Designing a minibinder against a bacterial lipocalin-like protein

The target was a bacterial lipocalin-like domain-containing protein, possibly one domain of it: MKTFRNLIIAFCTYTLFSCNNATIEGSWVQTISGMPGMQQGFTLETDGSAFSIHMATLKYEKWRKEGNLLFLSGVSIGNHQNISFTDTLTIEKLTQDSLILKKGKLFLRYSKTSGIPGKETIPATLITPAKKLLSVKGELVIGHEVRSFTSEGDSCNYWIIDETGELIQRYDNITKGVKNGKTVHAELEVIDLGKSGEGFAADYAGVYQVIKIKKMTLPSRLP

The starting binder had 64 residues: QPFYYYILSPMEVLHFLERVEKRVEEEDIEEFEELKEYFEENGGLTQEQLLELQILHYRIYNRQ

Folding the sequences together gives this model.
């Protein structure tokens, strides 16, 4: 007595590679609120080394990952203090181009960059060591390819970055829209970001980031 | 002589807050808690608050 049934199911075994691992190695950056084109973050290397991208006080050195935890180590620099640290961050999301980290109530959202951060014009100005607030007086010229401040204190010519959001408008108002060479007198509060090797700023003695406009007037000449 | 940064990432601000928290004493607790609450609610500090936090940090770490 035989009951024979060939069950031939000839089919494609679907290989469930539900996820090719998004790699955490690479450069991860975030834009600083209020400063478009400025990016800060870190690079994670395959050998377990790490380095900071345009951060003032955190110098990353090493990283490792265990499950959904990222350990990020380095030296914290803050006003007469150098402190070794290890941050433990929860990986909330990792895709090919997105990384979301959590520490306590803080969520940190990064995008993966394909560029080389050290070649970007604006990133060089972000890594300038901390400077005190300076009160400076001098001559300001804003034009199509010119953002120049000549300091009375040292007679040096500085490239200007405006954080106030109103520098150009006030300049245009006082110069009646004449650009490219109209000189005004300005008294400013600035941060000295140091020498830049990138873009237009490379031709200047340094970069001043304007925090406050104390005074802007047309120059007067005394007999 | 102290230096103050006008550009800090959220992680850098968090590190300053944690360093202050370790040494803050009764006379500075109210100022510190206001900065911490604002940061936790907003994910950042204003420019004035960034300066205040760094001055507080310098004061606490240079107190006799």
């Amino acid at each position: 007595m035989k009951t024979f049934r060939n069950l031939i199911i000839a089919f494609c075994t679907y290989t469930l590679f539900s996820c090719n691992n998004a790699t955490i190695e690479g450069s991860w950056v975030q834009t600083i609120s209020g400063m478009p084109g400025m990016q800060q973050g870190f690079t994670l290397e395959t050998d377990g080394s790490a380095f900071s991208i345009h951060m003032a006080t955190l110098k990353y050195e090493k990283w490792r990952k265990e499950g959904n935890l990222l350990f990020l180590s380095g030296v914290s620099i803050g006003n007469h203090q150098n402190i070794s640290f290890t941050d433990t961050l929860t990986i909330e999301k990792l895709t090919q181009d997105s990384l979301i980290l959590k520490k306590g109530k803080l969520f940190l959202r990064y995008s993966k960059t394909s560029g080389i951060p050290g070649k970007e014009t604006i990133p060089a100005t972000l890594i300038t060591p901390a400077k005190k607030l300076l009160s400076v007086k001098g001559e300001l010229v804003i034009g199509h390819e010119v953002r120049s401040f000549t300091s009375e204190g040292d007679s040096c010519n500085y490239w200007i970055i405006d954080e106030t959001g109103e520098l150009i408008q006030r300049y245009d108002n006082i110069t009646k829209g004449v650009k490219n060479g109209k000189t005004v007198h300005a008294e400013l509060e600035v941060i000295d970001l140091g020498k830049s090797g990138e873009g237009f700023a490379a031709d200047y003695a340094g970069v001043y980031q304007v925090i406050k406009i104390k005074k802007m007037t047309l120059p007067s000449r005394l007999p | 002589q102290p230096f103050y940064y006008y550009i800090l990432s959220p992680m850098e601000v968090l590190h300053f807050l944690e360093r202050v928290e370790k040494r803050v004493e009764e006379e500075d607790i109210e100022e510190f808690e206001e900065l911490k609450e604002y940061f936790e609610e907003n994910g950042g500090l204003t420019q004035e608050q960034l300066l205040e936090l760094q001055i507080l940090h310098y004061r606490i770490y240079n107190r006799q």

The site combined hydrophobic strand residues of the target (L58, F85, L89, L106, L108) with acidic D87 and polar loop residues around T57 and N79. The binder laid helix 1 across it, with further contacts from its N-terminal segment and helices 2 and 3. All structures were modeled, and the effects on binding are estimates that no experiment has tested. Each round mutated the incumbent, the best design up to that point.

Round 1. L8I with E40L gave a poorer predicted binder. In the loop before helix 1, binder L8 had grazed target Q40, A56 and T57, and isoleucine still brushed Q40 and A56. Binder E40, on helix 2, had only glancing contact with target K105, which leucine lost. Such marginal changes did not explain the result.

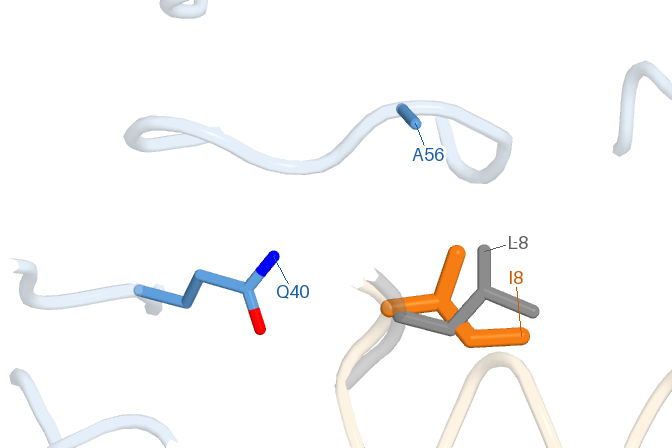
L8I beside target Q40 and A56, with the old side chain gray, the new one orange and target residues blue. Each close-up shows one of several predicted models, with close polar atoms joined by dashes; some don't hold up in repeat predictions, and the text doesn't count them.

Round 2. M11R with G43V was predicted to be strongly deleterious. Binder M11, on helix 1, had rested against target D87, L89 and L108. Arginine formed a salt bridge with D87 but left L89 and brought its charge near target K103, while binder H15 lost its hydrogen bond to D87. The new loop valine leaned on target L106. A charge probably suited the leucine-lined patch less well than methionine did.

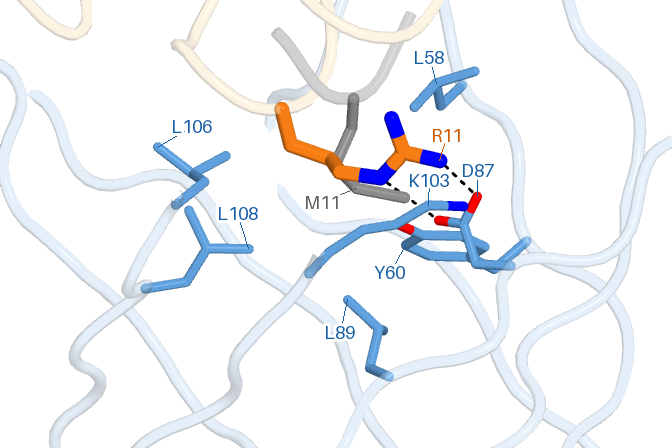
M11R among target D87, L89, K103 and L108.

Round 3. H15Y and F39N together made a poorer predicted binder. On helix 1, binder H15 had lain against target L58 and F85 while hydrogen bonding to D87. Tyrosine kept the packing but bonded to target S76 instead. On helix 2, asparagine retained little of the phenylalanine's contact with target L106. Either loss could have mattered.

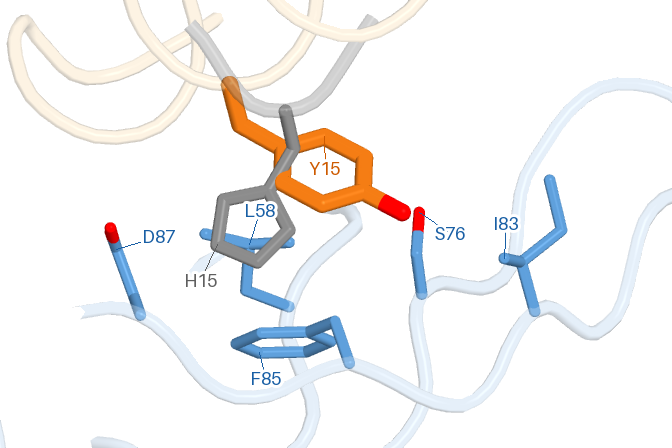
H15Y with target L58, S76, F85 and D87.

Round 4. P2Q with E12H produced a much poorer predicted binder. Binder E12, on helix 1, had hydrogen bonded to the backbone of target A56 and T57 and to the T57 side chain, while resting on M55 and L58. Histidine kept bonds to T57 and reached target S76, but lost A56 and M55. Binder position 2 stayed peripheral, so the likelier cause was losing a carboxylate well suited to that loop.

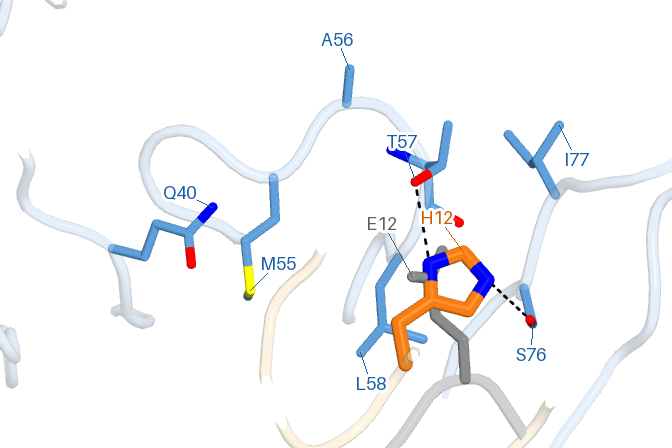
E12H near target M55, A56, T57 and S76.

Round 5. L8I with E18N was predicted to be neutral, and the incumbent stayed. Binder I8 again just brushed target Q40 and A56. On helix 1, asparagine removed the charge that E18 had held near target D87 but found no lasting partner. Relieving that repulsion brought no evident gain, unless L8I masked one.

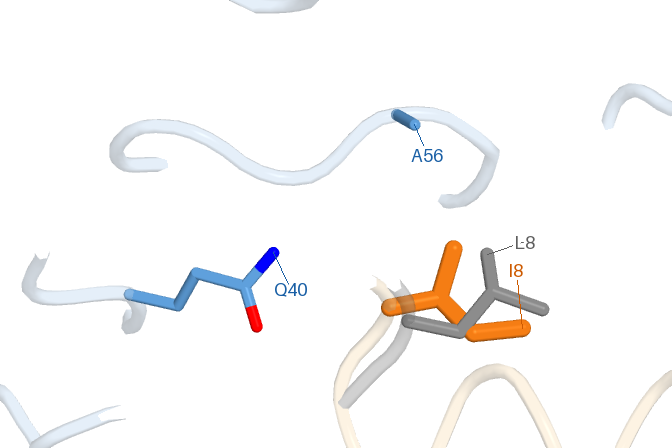
L8I next to target Q40 and A56.

Round 6. For Y5I with H15L, the predicted effect was strongly deleterious. Binder Y5, on the short strand, had lain against target A56 and T57; isoleucine met K131 instead as the binder repositioned. Leucine at binder position 15 still covered target L58 and F85 but could not hydrogen bond to D87. This hinted that packing alone was insufficient there, though Y5I may have contributed.

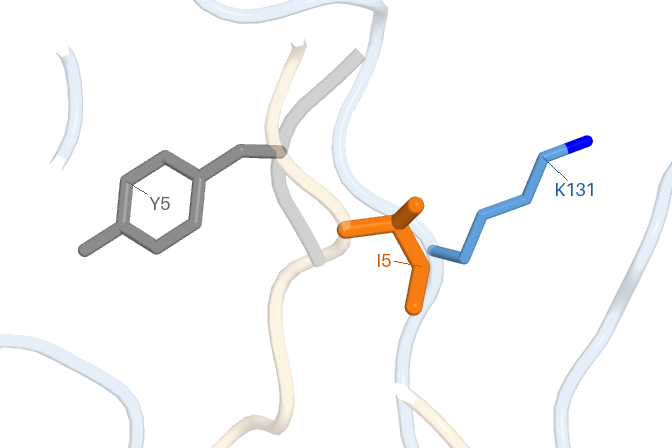
Y5I beside target K131.

Round 7. F16G with H57Y left predicted binding about the same and was not kept. Glycine removed the helix 1 contact between binder F16 and target T57. On helix 3, tyrosine skimmed target G78 and N79 much as histidine had. The binder settled differently, with its Y6 taking over from Y5 at target A56, so the F16 ring appeared dispensable.

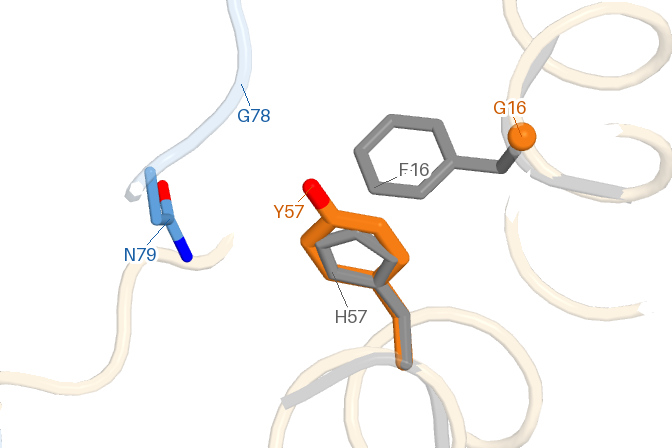
F16G and H57Y with target G78 and N79.

Round 8. F3I with Y5F gave a better predicted binder, which became the incumbent. Binder F3 had touched target A130 and bonded through its backbone to N79; I3 instead lay against H80 and L133, pairing backbones with L133. Binder position 5 left target A56 and T57, and as phenylalanine it paired backbones with K131 and contacted L133 and I191. The N-terminal segment now ran strand-like along the target, a plausible source of the gain that neither mutation could claim alone.

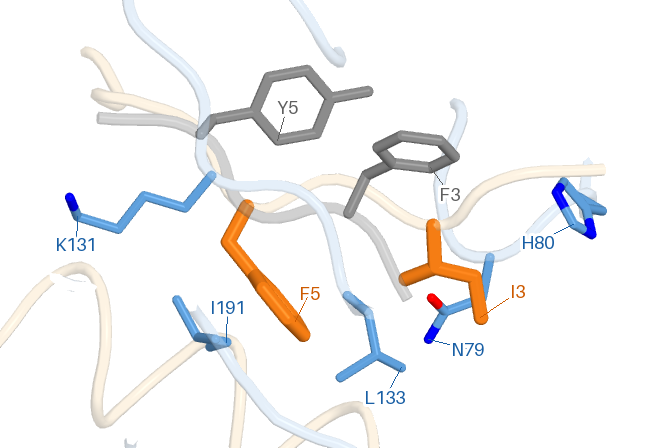
F3I and Y5F with target H80, K131, L133 and I191.

Round 9. I3F with I7P was predicted to be deleterious. Phenylalanine at binder position 3 kept the backbone bond to target L133 but traded H80 for N79. The new loop proline retained the isoleucine's contact with target T128 and added M35, while binder F5 slipped off L133. A bulkier residue at 3 or a constrained backbone at 7 may have disturbed the segment's fit.

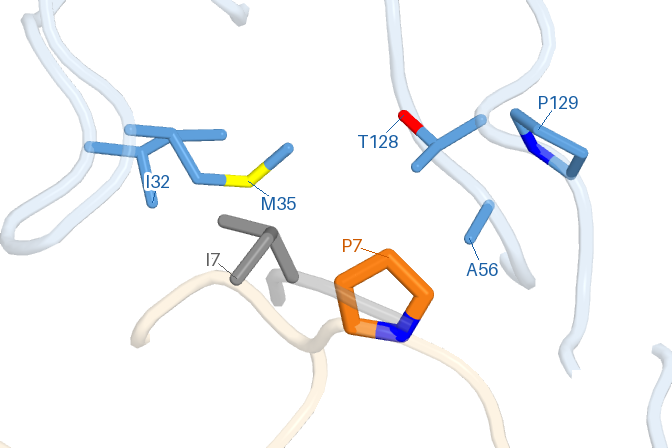
I7P near target M35 and T128.

Round 10. Y6F with E12V yielded a far poorer predicted binder. No reliable placement emerged, so the new contacts could not be read. On the strand, binder Y6 had touched target A56, T57, T125 and A130, and phenylalanine lacked only its hydroxyl. Valine could make none of the side-chain hydrogen bonds from binder E12 to target A56 and T57, making it the stronger suspect.

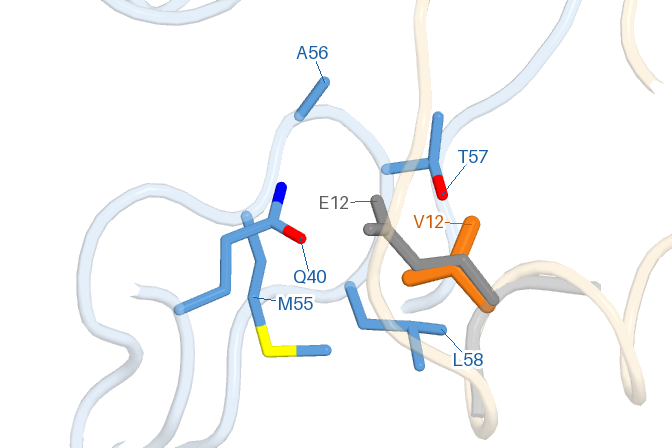
E12V superimposed on the earlier complex, with target M55, A56, T57 and L58.

Round 11. P2E with R19Q was predicted to be beneficial, and both mutations were carried forward. Binder P2 had rested against target K132; glutamate kept that contact, added a salt bridge to the lysine and bonded through its backbone to target H80. On helix 1, glutamine gave up the arginine's bond to the backbone of target S76, but kept a hydrogen bond to that serine and lay against I83. Charge pairing and a closer fit could each have helped.

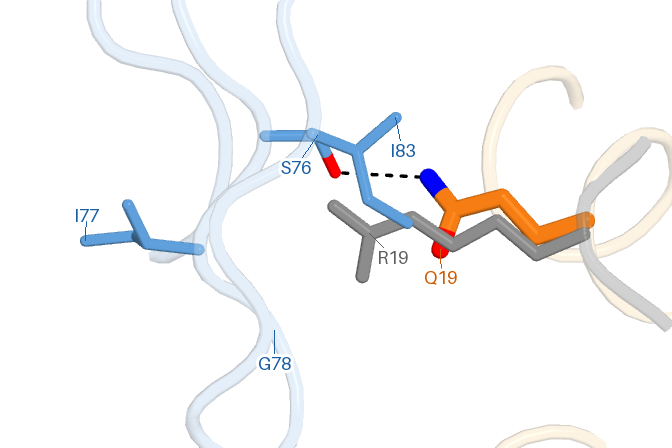
R19Q with target S76 and I83.

Round 12. I7V with Q47F resulted in a poorer predicted binder. In this incumbent, binder I7 touched target M35 and P129 and paired backbones with P129. The shorter valine kept only M35, and binder I3 and Y4 also lost contacts. Binder position 47, on helix 3, had no lasting target partner either way. A loosened N-terminal segment seemed the likelier cause, though the new phenylalanine might have affected the binder itself.

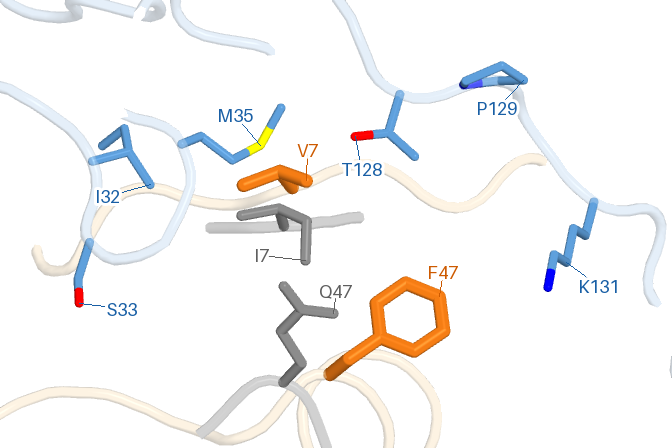
I7V and Q47F, with target M35, T128 and P129.

Round 13. I7V with E12K was predicted to be strongly deleterious. Lysine at binder position 12 lost target M55 and A56, bonding instead to S76 and the backbone of T57 and I77. The binder moved, its V7 left target M35 and P129 for Q209, and its E2 lost the K132 salt bridge. The drop exceeded that of round 12, which shared I7V, suggesting that charge reversal added to the damage.

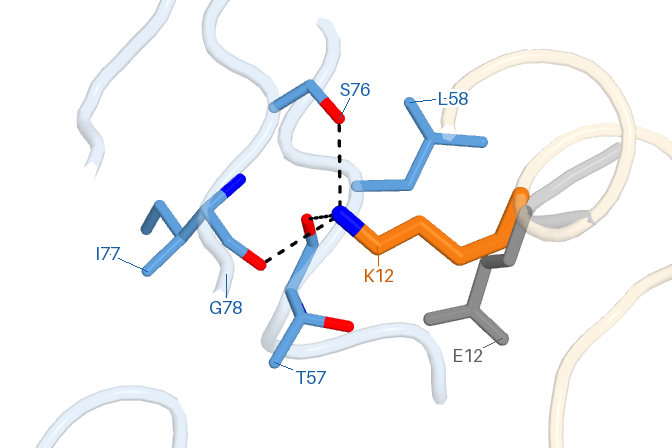
E12K with target T57, L58, S76 and I77.

Round 14. S9Q with M11R made a much poorer predicted binder. In the loop before helix 1, binder S9 had only skimmed the target, whereas glutamine pressed against target I32 and Q40. Binder R11 left target D87 and L89, touching M55 and L108 with no salt bridge. The binder shifted, and its E2 parted from target K132. As in round 2, arginine looked a poor substitute for methionine.

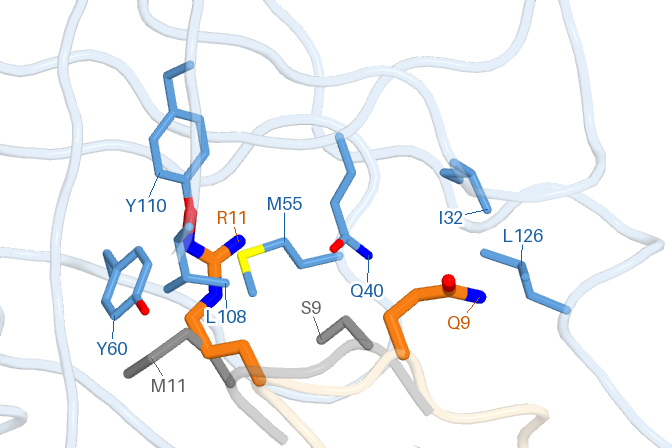
S9Q and M11R among target I32, Q40, M55 and L108.

Round 15. F5K with F39S was predicted to be neutral and was not adopted. Binder K5 gave up the phenylalanine's contacts with target K131, L133 and I191, and paired backbones with T128. Binder S39 lost target L106. The binder moved, and its I3 paired with target A130, so an alternative backbone register may have compensated. Neither aromatic ring appeared indispensable.

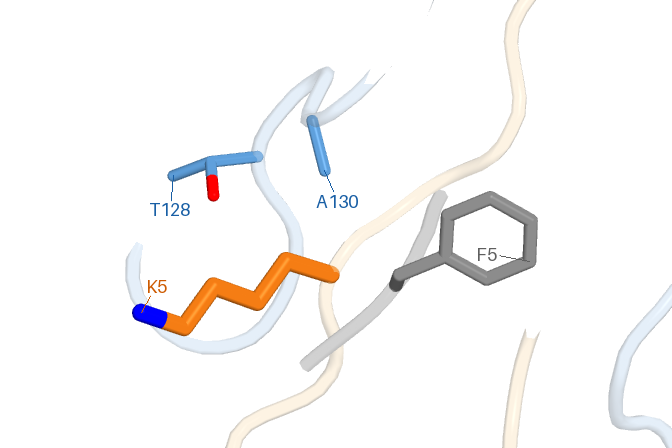
F5K with target T128 and A130.

Round 16. With H15R and Q19M, predicted binding was essentially unchanged, so the incumbent stood. Arginine at binder position 15 still covered target L58 and F85, added S76, and replaced the histidine's hydrogen bond to D87 with a salt bridge. Methionine at 19 lay against target S76 and I83 without the glutamine's hydrogen bond. Unlike tyrosine and leucine, arginine preserved a polar link to D87, which may explain why it was tolerated.

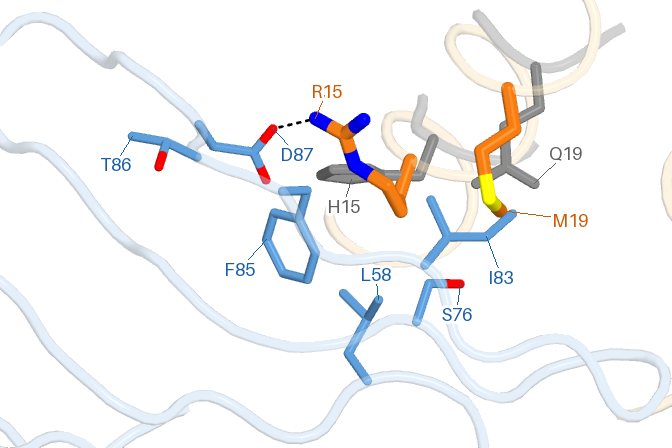
H15R and Q19M with target S76, I83, F85 and D87.

Round 17. S9Y with P10M was predicted to be deleterious. Replacing the lightly engaged binder serine, tyrosine reached target I32, M35 and Q40. At the start of helix 1, proline had contacted target L106 and L108, but methionine kept only L108. Binder I3, Y4 and Y6 each lost contact with part of the target, so added bulk may have unsettled the N-terminal segment.

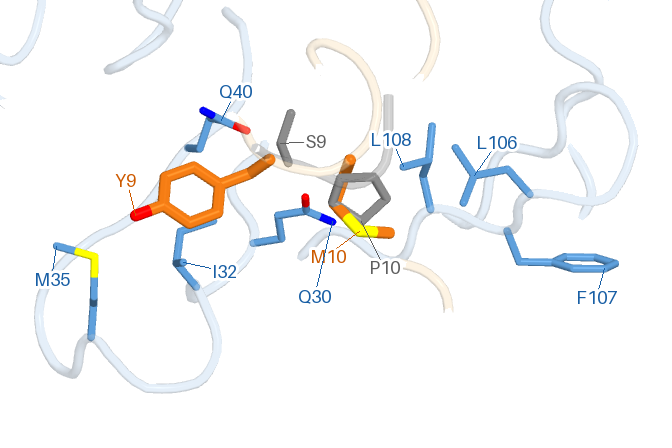
S9Y and P10M with target I32, M35, Q40, L106 and L108.

Round 18. Y58K with Y61F, both on helix 3, had no clear effect on predicted binding and was not kept. Binder Y58 had touched target N79, L133 and I211 and hydrogen bonded to E189; lysine retained only N79. Phenylalanine at binder position 61 kept target Q81 and added I83. New contacts from binder I7, including one with target K131, may have offset the losses.

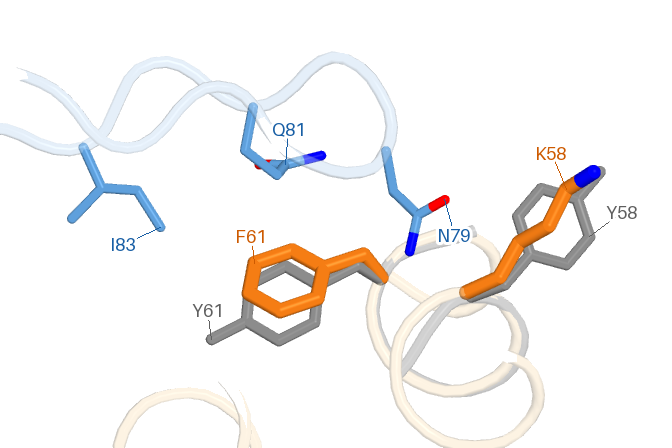
Y58K and Y61F with target N79, Q81 and I83.

The best design came from round 11 and carried P2E, F3I, Y5F and R19Q. It was a better predicted binder than the start, with a confidently modeled interface: QEIYFYILSPMEVLHFLEQVEKRVEEEDIEEFEELKEYFEENGGLTQEQLLELQILHYRIYNRQ

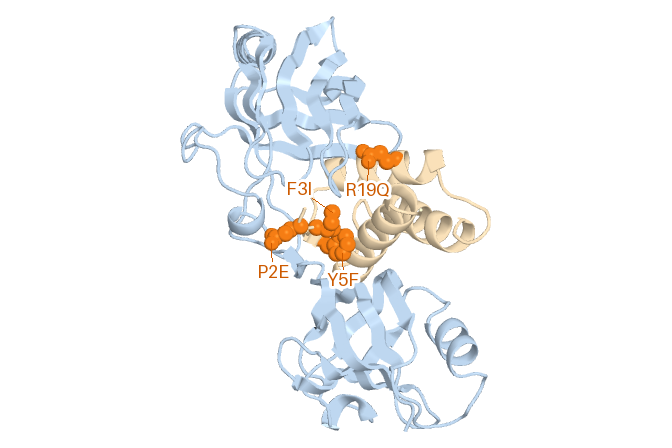
The final complex, with the target pale blue, the binder pale orange and side chains that differ from the start as orange spheres.

Because mutations came in pairs, the preferences at individual positions remained inferences. On helix 1, the predictions favored glutamate at binder position 12 to hydrogen bond with target A56 and T57, and uncharged methionine at 11 against target L89 and L108. At binder position 15 they favored histidine or arginine, able to cover target L58 and F85 while engaging D87. Glutamine or methionine at binder position 19 suited target S76 and I83.

At the binder's N-terminus, the predictions favored backbone pairing along target P129 to L133, with an acidic residue at 2 facing target K132, isoleucine at 3 and 7, and phenylalanine at 5, although lysine there was tolerated in another register. Binder positions 16, 18, 57, 58 and 61 appeared more forgiving. The predictions argued against replacing binder E12, putting arginine at 11, losing the link from 15 to target D87, shortening or constraining I7, and adding bulk at 9 and 10.